Designing a minibinder against the YcgL domain-containing protein KDI09_10970

The starting design is an 82-residue helical minibinder that lies against the β-strands of KDI09_10970, a YcgL domain-containing protein from Halieaceae.

Target sequence, possibly one domain of the full protein: MMSVICQVYKSPRRAETYLYVEHQRGVADVPEALLASFGEPQAVMLLHLTPERRLARAKAIDILNSIETQGYYLQVPPSPTYAADAGAGNAREAGTLE

Starting design: SKKKEEKIYEKELPKIIKKLAKKLGINISEKRIKKMAKKIMKFLKKYGISPKEYVKQSKNVVENDDKDLYEQMFESFISIAQ

The predicted pose of the binder on its target:
Amino acid sequence: MMSVICQVYKSPRRAETYLYVEHQRGVADVPEALLASFGEPQAVMLLHLTPERRLARAKAIDILNSIETQGYYLQVPPSPTYAADAGAGNAREAGTLE
Amino acid sequence: SKKKEEKIYEKELPKIIKKLAKKLGINISEKRIKKMAKKIMKFLKKYGISPKEYVKQSKNVVENDDKDLYEQMFESFISIAQ
């Protein structure tokens, strides 16, 4: 069975940025540079992920594969261009940090 | 006490599920919510997940304004309670 109990962390420094890890391993395999830019991980929820589950911004299978291969999955906010906010311009997208 | 702590979280979980369903506009009966909560508690025990930590995190999600987390958590409740 390919389901995982995931701990989801929220970044205090990067808007709409989440880090998914296997619950028992935690951030053990997350590169230190990534954690430095992510900030102090804020535990926000525990998820049961199965391969068939659909998520708003990712397929569960992609998250599960990333956790299996590298030990984490970093979810960043979508590009504002794909969010289709024609009035604001692209500079407001959270994925473009200045 | 041995089972009192689990009973507390078993009562808290329906409140969280109900509030989350309301935020998502999902109509779900009290009977089904209670059934889901019992299955979730059984799942937590099976996988050694602290009910205290699970309920604390779930409660905090409901109190935050991130709609994407609402949907993910509710889908997780459904997945566990199947």
């Amino acid at each position: 069975m390919m389901s995982v109990i995931c701990q989801v962390y929220k970044s205090p420094r990067r808007a709409e940025t989440y880090l998914y890890v296997e619950h028992q391993r935690g951030v053990a395999d997350v590169p230190e540079a990534l954690l430095a830019s992510f900030g102090e991980p804020q535990a926000v929820m525990l998820l049961h992920l199965t391969p068939e589950r659909r998520l708003a911004r990712a397929k569960a299978i992609d998250i599960l594969n990333s956790i299996e291969t590298q030990g984490y999955y970093l979810q960043v906010p979508p590009s504002p261009t794909y969010a289709a906010d024609a009035g604001a311009g692209n500079a407001r997208e959270a994925g473009t940090l200045e | 006490s041995k089972k009192k702590e689990e009973k507390i979280y078993e009562k808290e979980l329906p409140k969280i599920i109900k509030k989350l369903a309301k935020k998502l506009g999902i109509n779900i009966s009290e009977k089904r919510i209670k059934k889901m909560a019992k299955k979730i508690m059984k799942f937590l025990k099976k996988y050694g997940i602290s009910p205290k930590e699970y309920v604390k995190q779930s409660k905090n999600v409901v109190e935050n304004d991130d709609k994407d987390l609402y949907e993910q958590m509710f889908e997780s409740f459904i997945s566990i309670a199947q």

Binder Phe43 in helix 2 and Ile49 in the following loop rest against target Ile5. From helix 3, Tyr54 covers target Leu46, while Gln57 lies along target residues Ala43 to Leu46, hydrogen bonding to their backbone and to target Gln7. Helix 4 runs across target Met45, Leu47 and His48, and nearby polar contacts reach target Tyr18, Tyr20 and Arg57. All structures and outcomes here are predictions from a model, plausible but untested by experiment.

1. The first mutant has arginine in place of Phe43, whose ring contacts target Ile5 and His48. Predicted binding is essentially unchanged. The arginine finds no lasting partner, but binder Tyr47 now meets target Ile5 and binder Ile49 meets target His23, which may compensate for the missing ring. Phe43 stays.

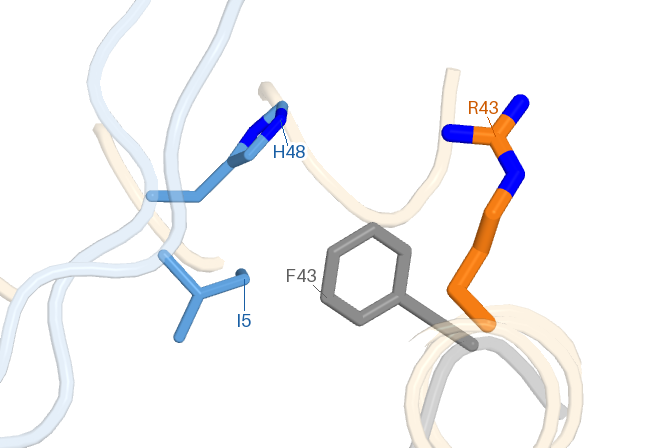
Arginine in place of Phe43 near target Ile5 and His48, with the old side chain gray, the new one orange and target residues blue. Each close-up shows one of several predicted models, with close polar atoms joined by dashes; the text counts only contacts that most of the models share.

2. Two edits come together: tryptophan in place of Val61, which grazes target Val44 and Met45 from helix 3, and leucine in place of Ile80, which leans on target His48 from helix 4. The pair is computed to be unfavorable and is dropped. Trp61 hydrogen bonds to the backbone of target Val44 and Leu80 still meets His48, but helix 4 loses contacts with target Leu47 and the His48 backbone. The bulky indole may unsettle that helix, though neither edit is tested alone.

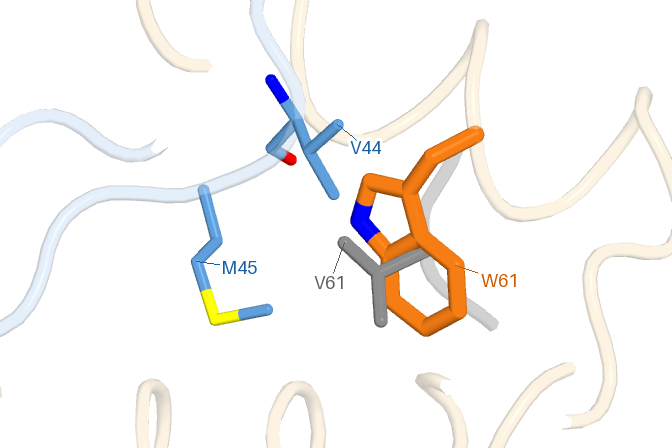
Tryptophan in place of Val61, with target Val44 and Met45.

3. This mutant puts threonine in place of Ser76, a helix 4 residue that touches target Leu47 and hydrogen bonds to the backbone of target His48. Predicted affinity is lower, so serine remains. Threonine still touches Leu47 but bonds to target Arg53 instead, and binder Gln72 loses its contact with Leu47. The added methyl group may steer the hydroxyl away from the backbone.

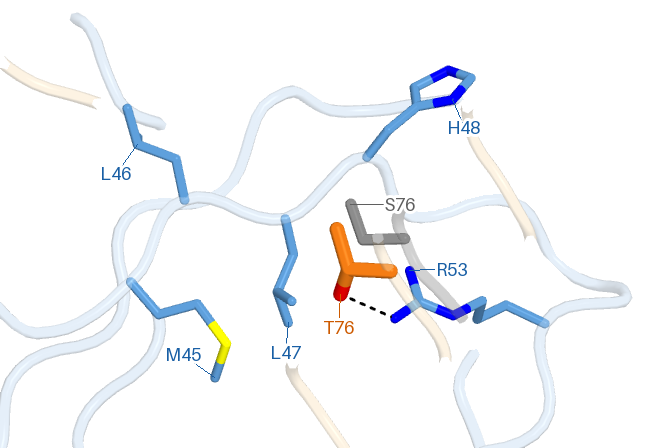
Threonine in place of Ser76, with target Met45, Leu46, Leu47, His48 and Arg53.

4. Next comes arginine in place of Tyr54, whose ring covers target Leu46. The modelled interaction gets weaker, and the edit is discarded. Arginine lies along target Met45 and Leu46 and bonds to the Leu46 backbone, while binder Gln57 loses its backbone bonds to both. The two side chains probably compete for the same strand edge.

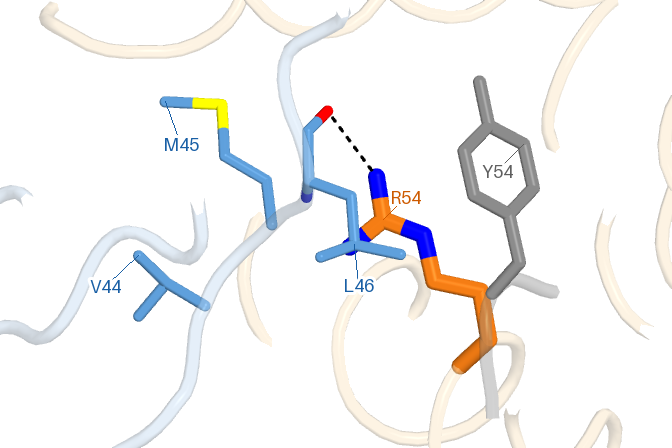
Arginine in place of Tyr54, beside target Val44, Met45 and Leu46.

5. Valine in place of Leu69, which contacts target Tyr18, Val44 and Met45 from helix 4, is combined with arginine in place of Ser76, the partner of target Leu47 and His48. This mutant is predicted to bind worse, and neither edit is kept. The binder shifts, Val69 falls short of Met45, and Arg76 lacks the backbone bond and sits near target Arg53. Lost packing and repulsion between positive charges could both contribute.

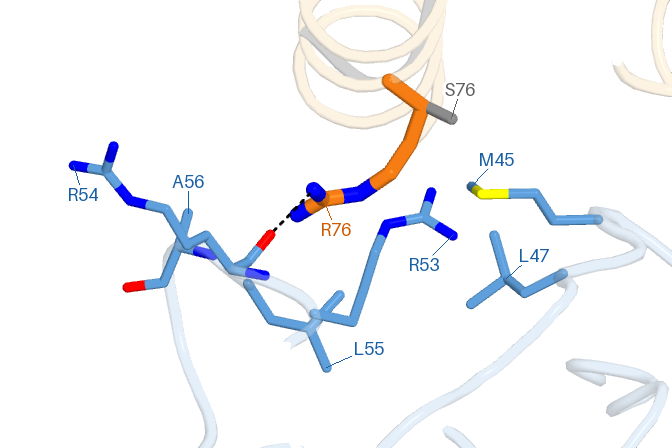
Arginine in place of Ser76, with the old binder laid onto the new pose beside target Met45, Leu47, Arg53, Arg54, Leu55 and Ala56.

6. Glutamine in place of Ser76 again alters the residue that meets target Leu47 and the His48 backbone. Predicted affinity is about the same, and serine stays. Glutamine bonds to the backbone of target Leu46 and touches target Leu47 and Arg53. Binder Glu53 gains contacts with target His23 and Leu46, while binder Ser79 and Ile80 let go of His48. One backbone bond seems to stand in for another, with the other changes roughly cancelling.

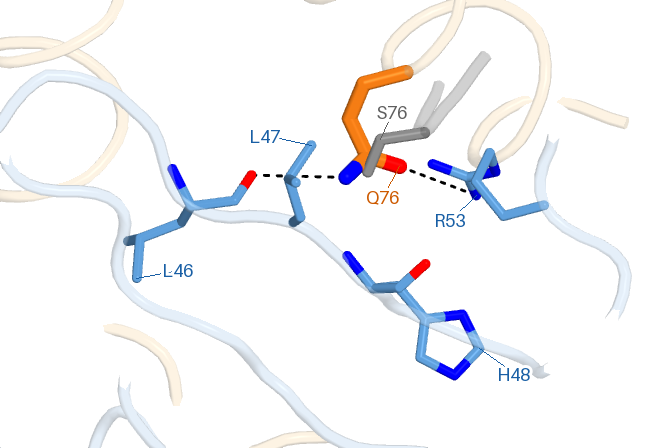
Glutamine in place of Ser76, with target Leu46, Leu47, His48 and Arg53.

7. The edit here is glycine in place of Glu75, a helix 4 residue that only brushes target Arg53. Predicted binding is improved, making this the best design so far. Glycine has just as little contact with Arg53, although binder Val61 now settles against target Val44. Removing the side chain may let the helices seat better, but the local contacts do not explain the gain.

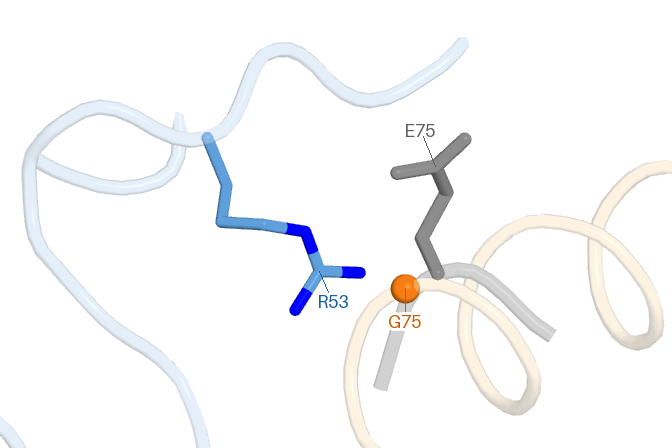
Glycine in place of Glu75, near target Arg53.

8. With Gly75 carried forward, this mutant has phenylalanine in place of Gln57, which lies along target Val44 to Leu46 and hydrogen bonds to target Gln7 and the Met45 backbone. Predicted binding is greatly reduced, and the edit is rejected. The model can no longer place the binder reliably, so no new contacts can be described. A phenyl ring cannot make the amide's hydrogen bonds and probably fits poorly against the strand.

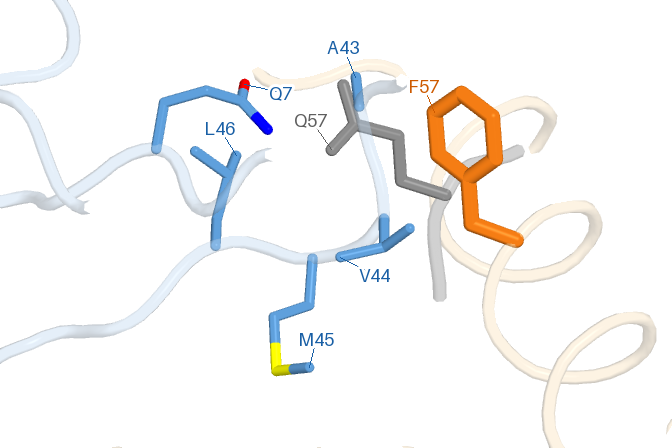
Phenylalanine in place of Gln57, with target Gln7, Ala43, Val44, Met45 and Leu46.

9. Glutamate in place of Asp68 lengthens a helix 4 side chain that, in the best design so far, only skims target Ala56 and Arg57. The edit is computed to be neutral and is not adopted. Glutamate reaches Ala56 and forms a salt bridge with Arg57. The cost of ordering a longer side chain may offset the closer pairing.

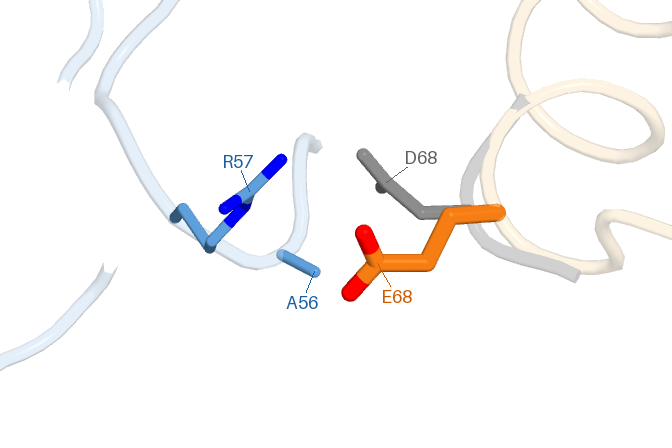
Glutamate in place of Asp68, beside target Ala56 and Arg57.

10. In the loop after helix 2, valine goes in place of Ile49, which rests on target Ile5. The mutant is predicted to bind worse, so isoleucine is retained. Valine still touches Ile5, but binder Val61 loses contact with target Val44 and Met45. The extra carbon of isoleucine may help position the neighboring helix 3.

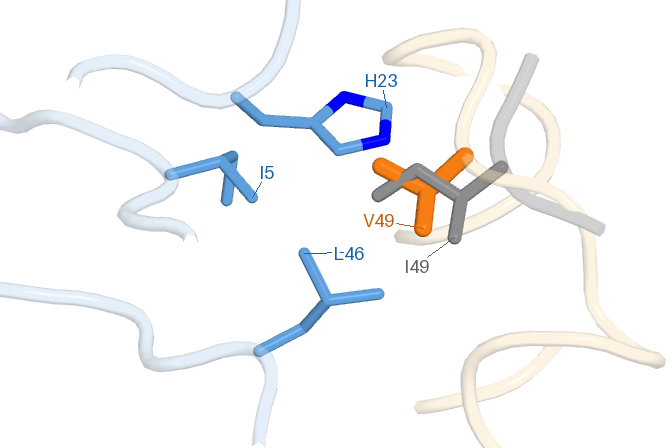
Valine in place of Ile49, with target Ile5, His23 and Leu46.

11. This mutant carries isoleucine in place of Ser76, which sits against target Leu47 and bonds to the His48 backbone. The modelled interaction gets much weaker, and the edit is dropped. Isoleucine keeps the Leu47 contact but not the hydrogen bond. The binder shifts, parting its Phe43 from target Ile5 and bringing its Asp68 near the like-charged target Glu16. A branched, nonpolar side chain appears ill suited to this stretch of polar backbone.

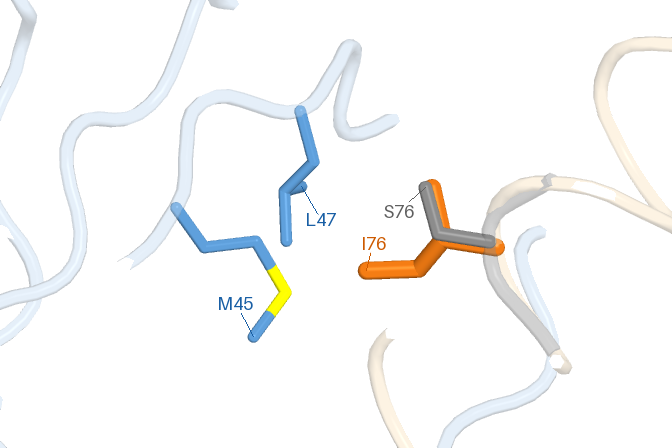
Isoleucine in place of Ser76, with the old binder laid onto the new pose beside target Met45 and Leu47.

12. Alanine in place of Tyr54, which covers target Leu46, is paired with glutamate in place of Gly75, which is in marginal contact with target Arg53. Predicted affinity is far lower, and both edits are discarded. Ala54 hardly reaches Leu46, Glu75 lies against Arg53, and the backbone of binder Gln72 loses a hydrogen bond to that arginine. Restoring Glu75 undoes an earlier predicted gain, but the size of the drop suggests that losing the tyrosine ring also matters.

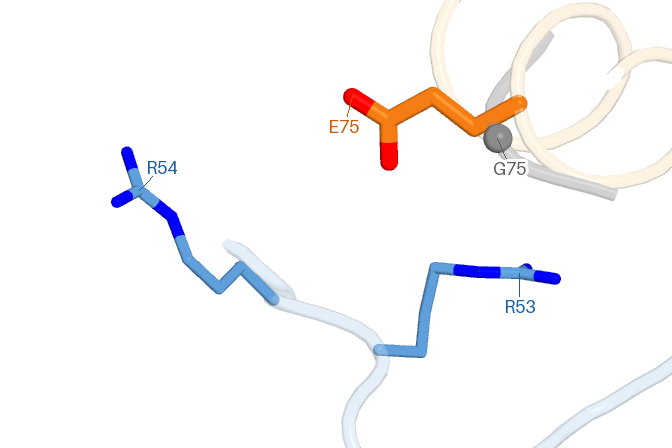
Glutamate in place of Gly75, near target Arg53 and Arg54.

13. Near the end of helix 4, alanine goes in place of Ile80, which leans on target His48. The edit is computed to be unfavorable, and Ile80 stays. Alanine makes only glancing contact with the histidine, probably because a methyl group is too short to cover the ring.

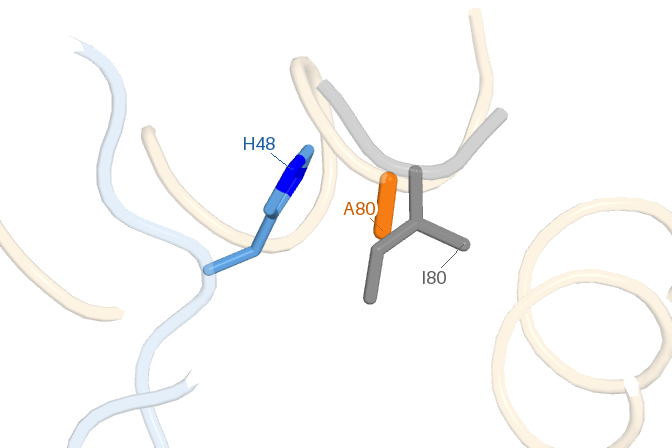
Alanine in place of Ile80, beside target His48.

14. Histidine in place of Leu69 changes a residue that now contacts target Val44 and Met45. Predicted affinity is higher, and His69 joins Gly75 in the best design so far. Histidine keeps Met45 and exchanges Val44 for target Tyr18. Its flat, polar ring may suit the tyrosine better than an aliphatic side chain does.

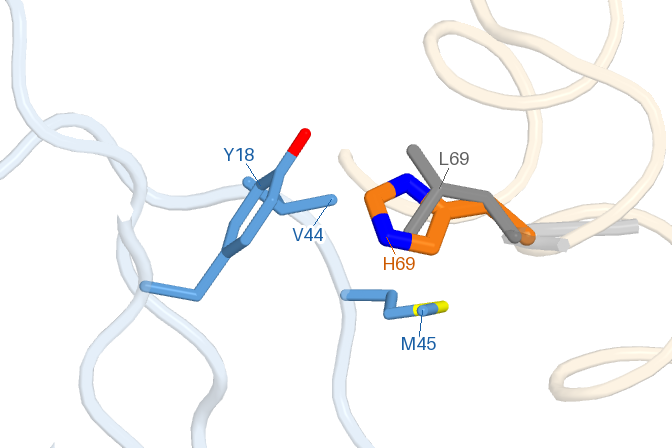
Histidine in place of Leu69, with target Tyr18, Val44 and Met45.

15. The next mutant has alanine in place of Asp68, which lightly touches target Ala56 and Arg57. Predicted binding is reduced, so aspartate is kept. Alanine makes no persistent contact with the target. Since glutamate is tolerated here, a negative charge near Arg57 seems useful even without a close salt bridge.

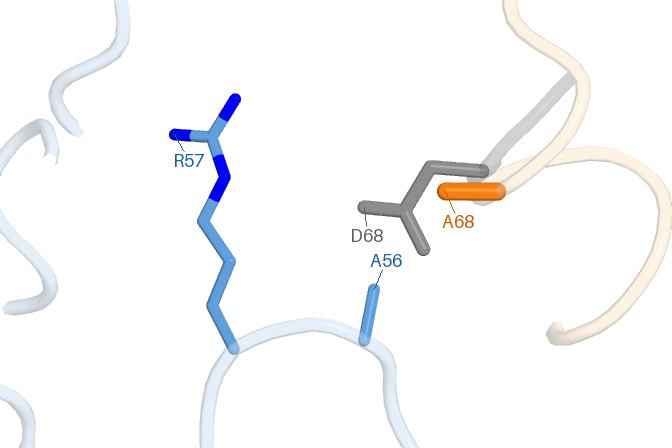
Alanine in place of Asp68, near target Ala56 and Arg57.

16. Phenylalanine goes in place of Ser76, still the partner of target Leu47 and the His48 backbone. This mutant is predicted to bind much worse and is set aside. The ring spreads over target Leu46, Leu47 and His48, but the backbone bond disappears. Binder Phe43, Ile49 and Gln57 also lose contact with target His48, Ile5 and Leu46, respectively. The added nonpolar surface apparently cannot repay these losses.

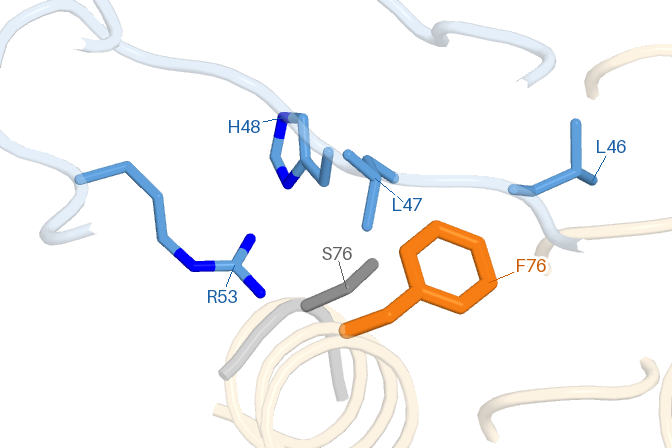
Phenylalanine in place of Ser76, with target Leu46, Leu47, His48 and Arg53.

17. Histidine in place of Tyr47, which now meets target Ile5 from helix 2, accompanies leucine in place of Met73, which grazes target Met45 and Leu47 from helix 4. The modelled interaction gets stronger, and both edits are kept. His47 holds the Ile5 contact, Leu73 lightly touches target Met45, Leu46 and Leu47, and binder Gln57 trades contact with Leu46 for target Ala43. These small changes offer no clear explanation, and neither edit can be credited alone.

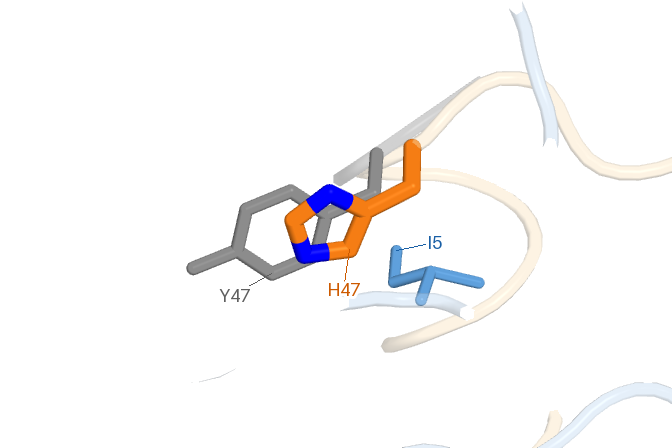
Histidine in place of Tyr47, beside target Ile5.

The best design overall carries histidine in place of Tyr47, histidine in place of Leu69, leucine in place of Met73 and glycine in place of Glu75. It is predicted to bind far better than the starting design, and its interface is modelled with confidence.

Final design: SKKKEEKIYEKELPKIIKKLAKKLGINISEKRIKKMAKKIMKFLKKHGISPKEYVKQSKNVVENDDKDHYEQLFGSFISIAQ

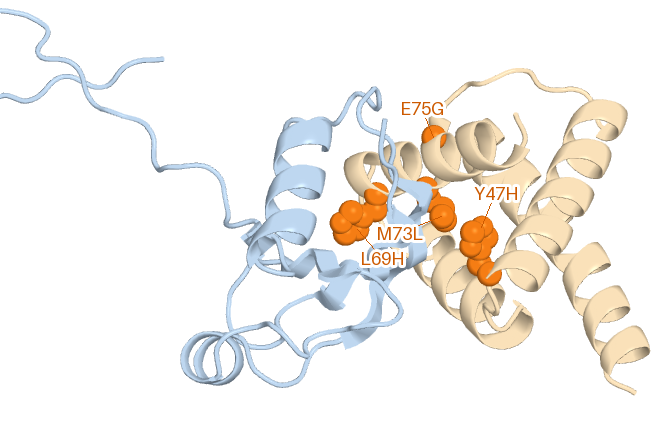
The whole final complex, with the target pale blue, the binder pale orange and the side chains that differ from the start as orange spheres.

The predictions favor a binder that hydrogen bonds to the backbone of the target strand from Ala43 to His48 while covering its side chains. Binder Gln57 and Ser76 supply such bonds, supported by Ser79 at target His48 and Arg53 and by Gln72 at target Tyr20 and Arg53. Position 76 appears to need a polar group that reaches the backbone: serine and glutamine manage this, whereas even threonine does not.

Around these bonds, the predictions favor substantial side chains on the binder: Ile49 at target Ile5, Tyr54 at target Leu46, Ile80 at target His48, and His69 at target Tyr18 and Met45. They also favor an acidic residue at binder position 68, glycine over glutamate at 75, and His47 with Leu73 as a pair, while position 43 tolerates the loss of its ring. They argue against shortening the packing residues, putting arginine at 54 where it may compete with Gln57, and, most strongly, placing large nonpolar side chains at 57 or 76.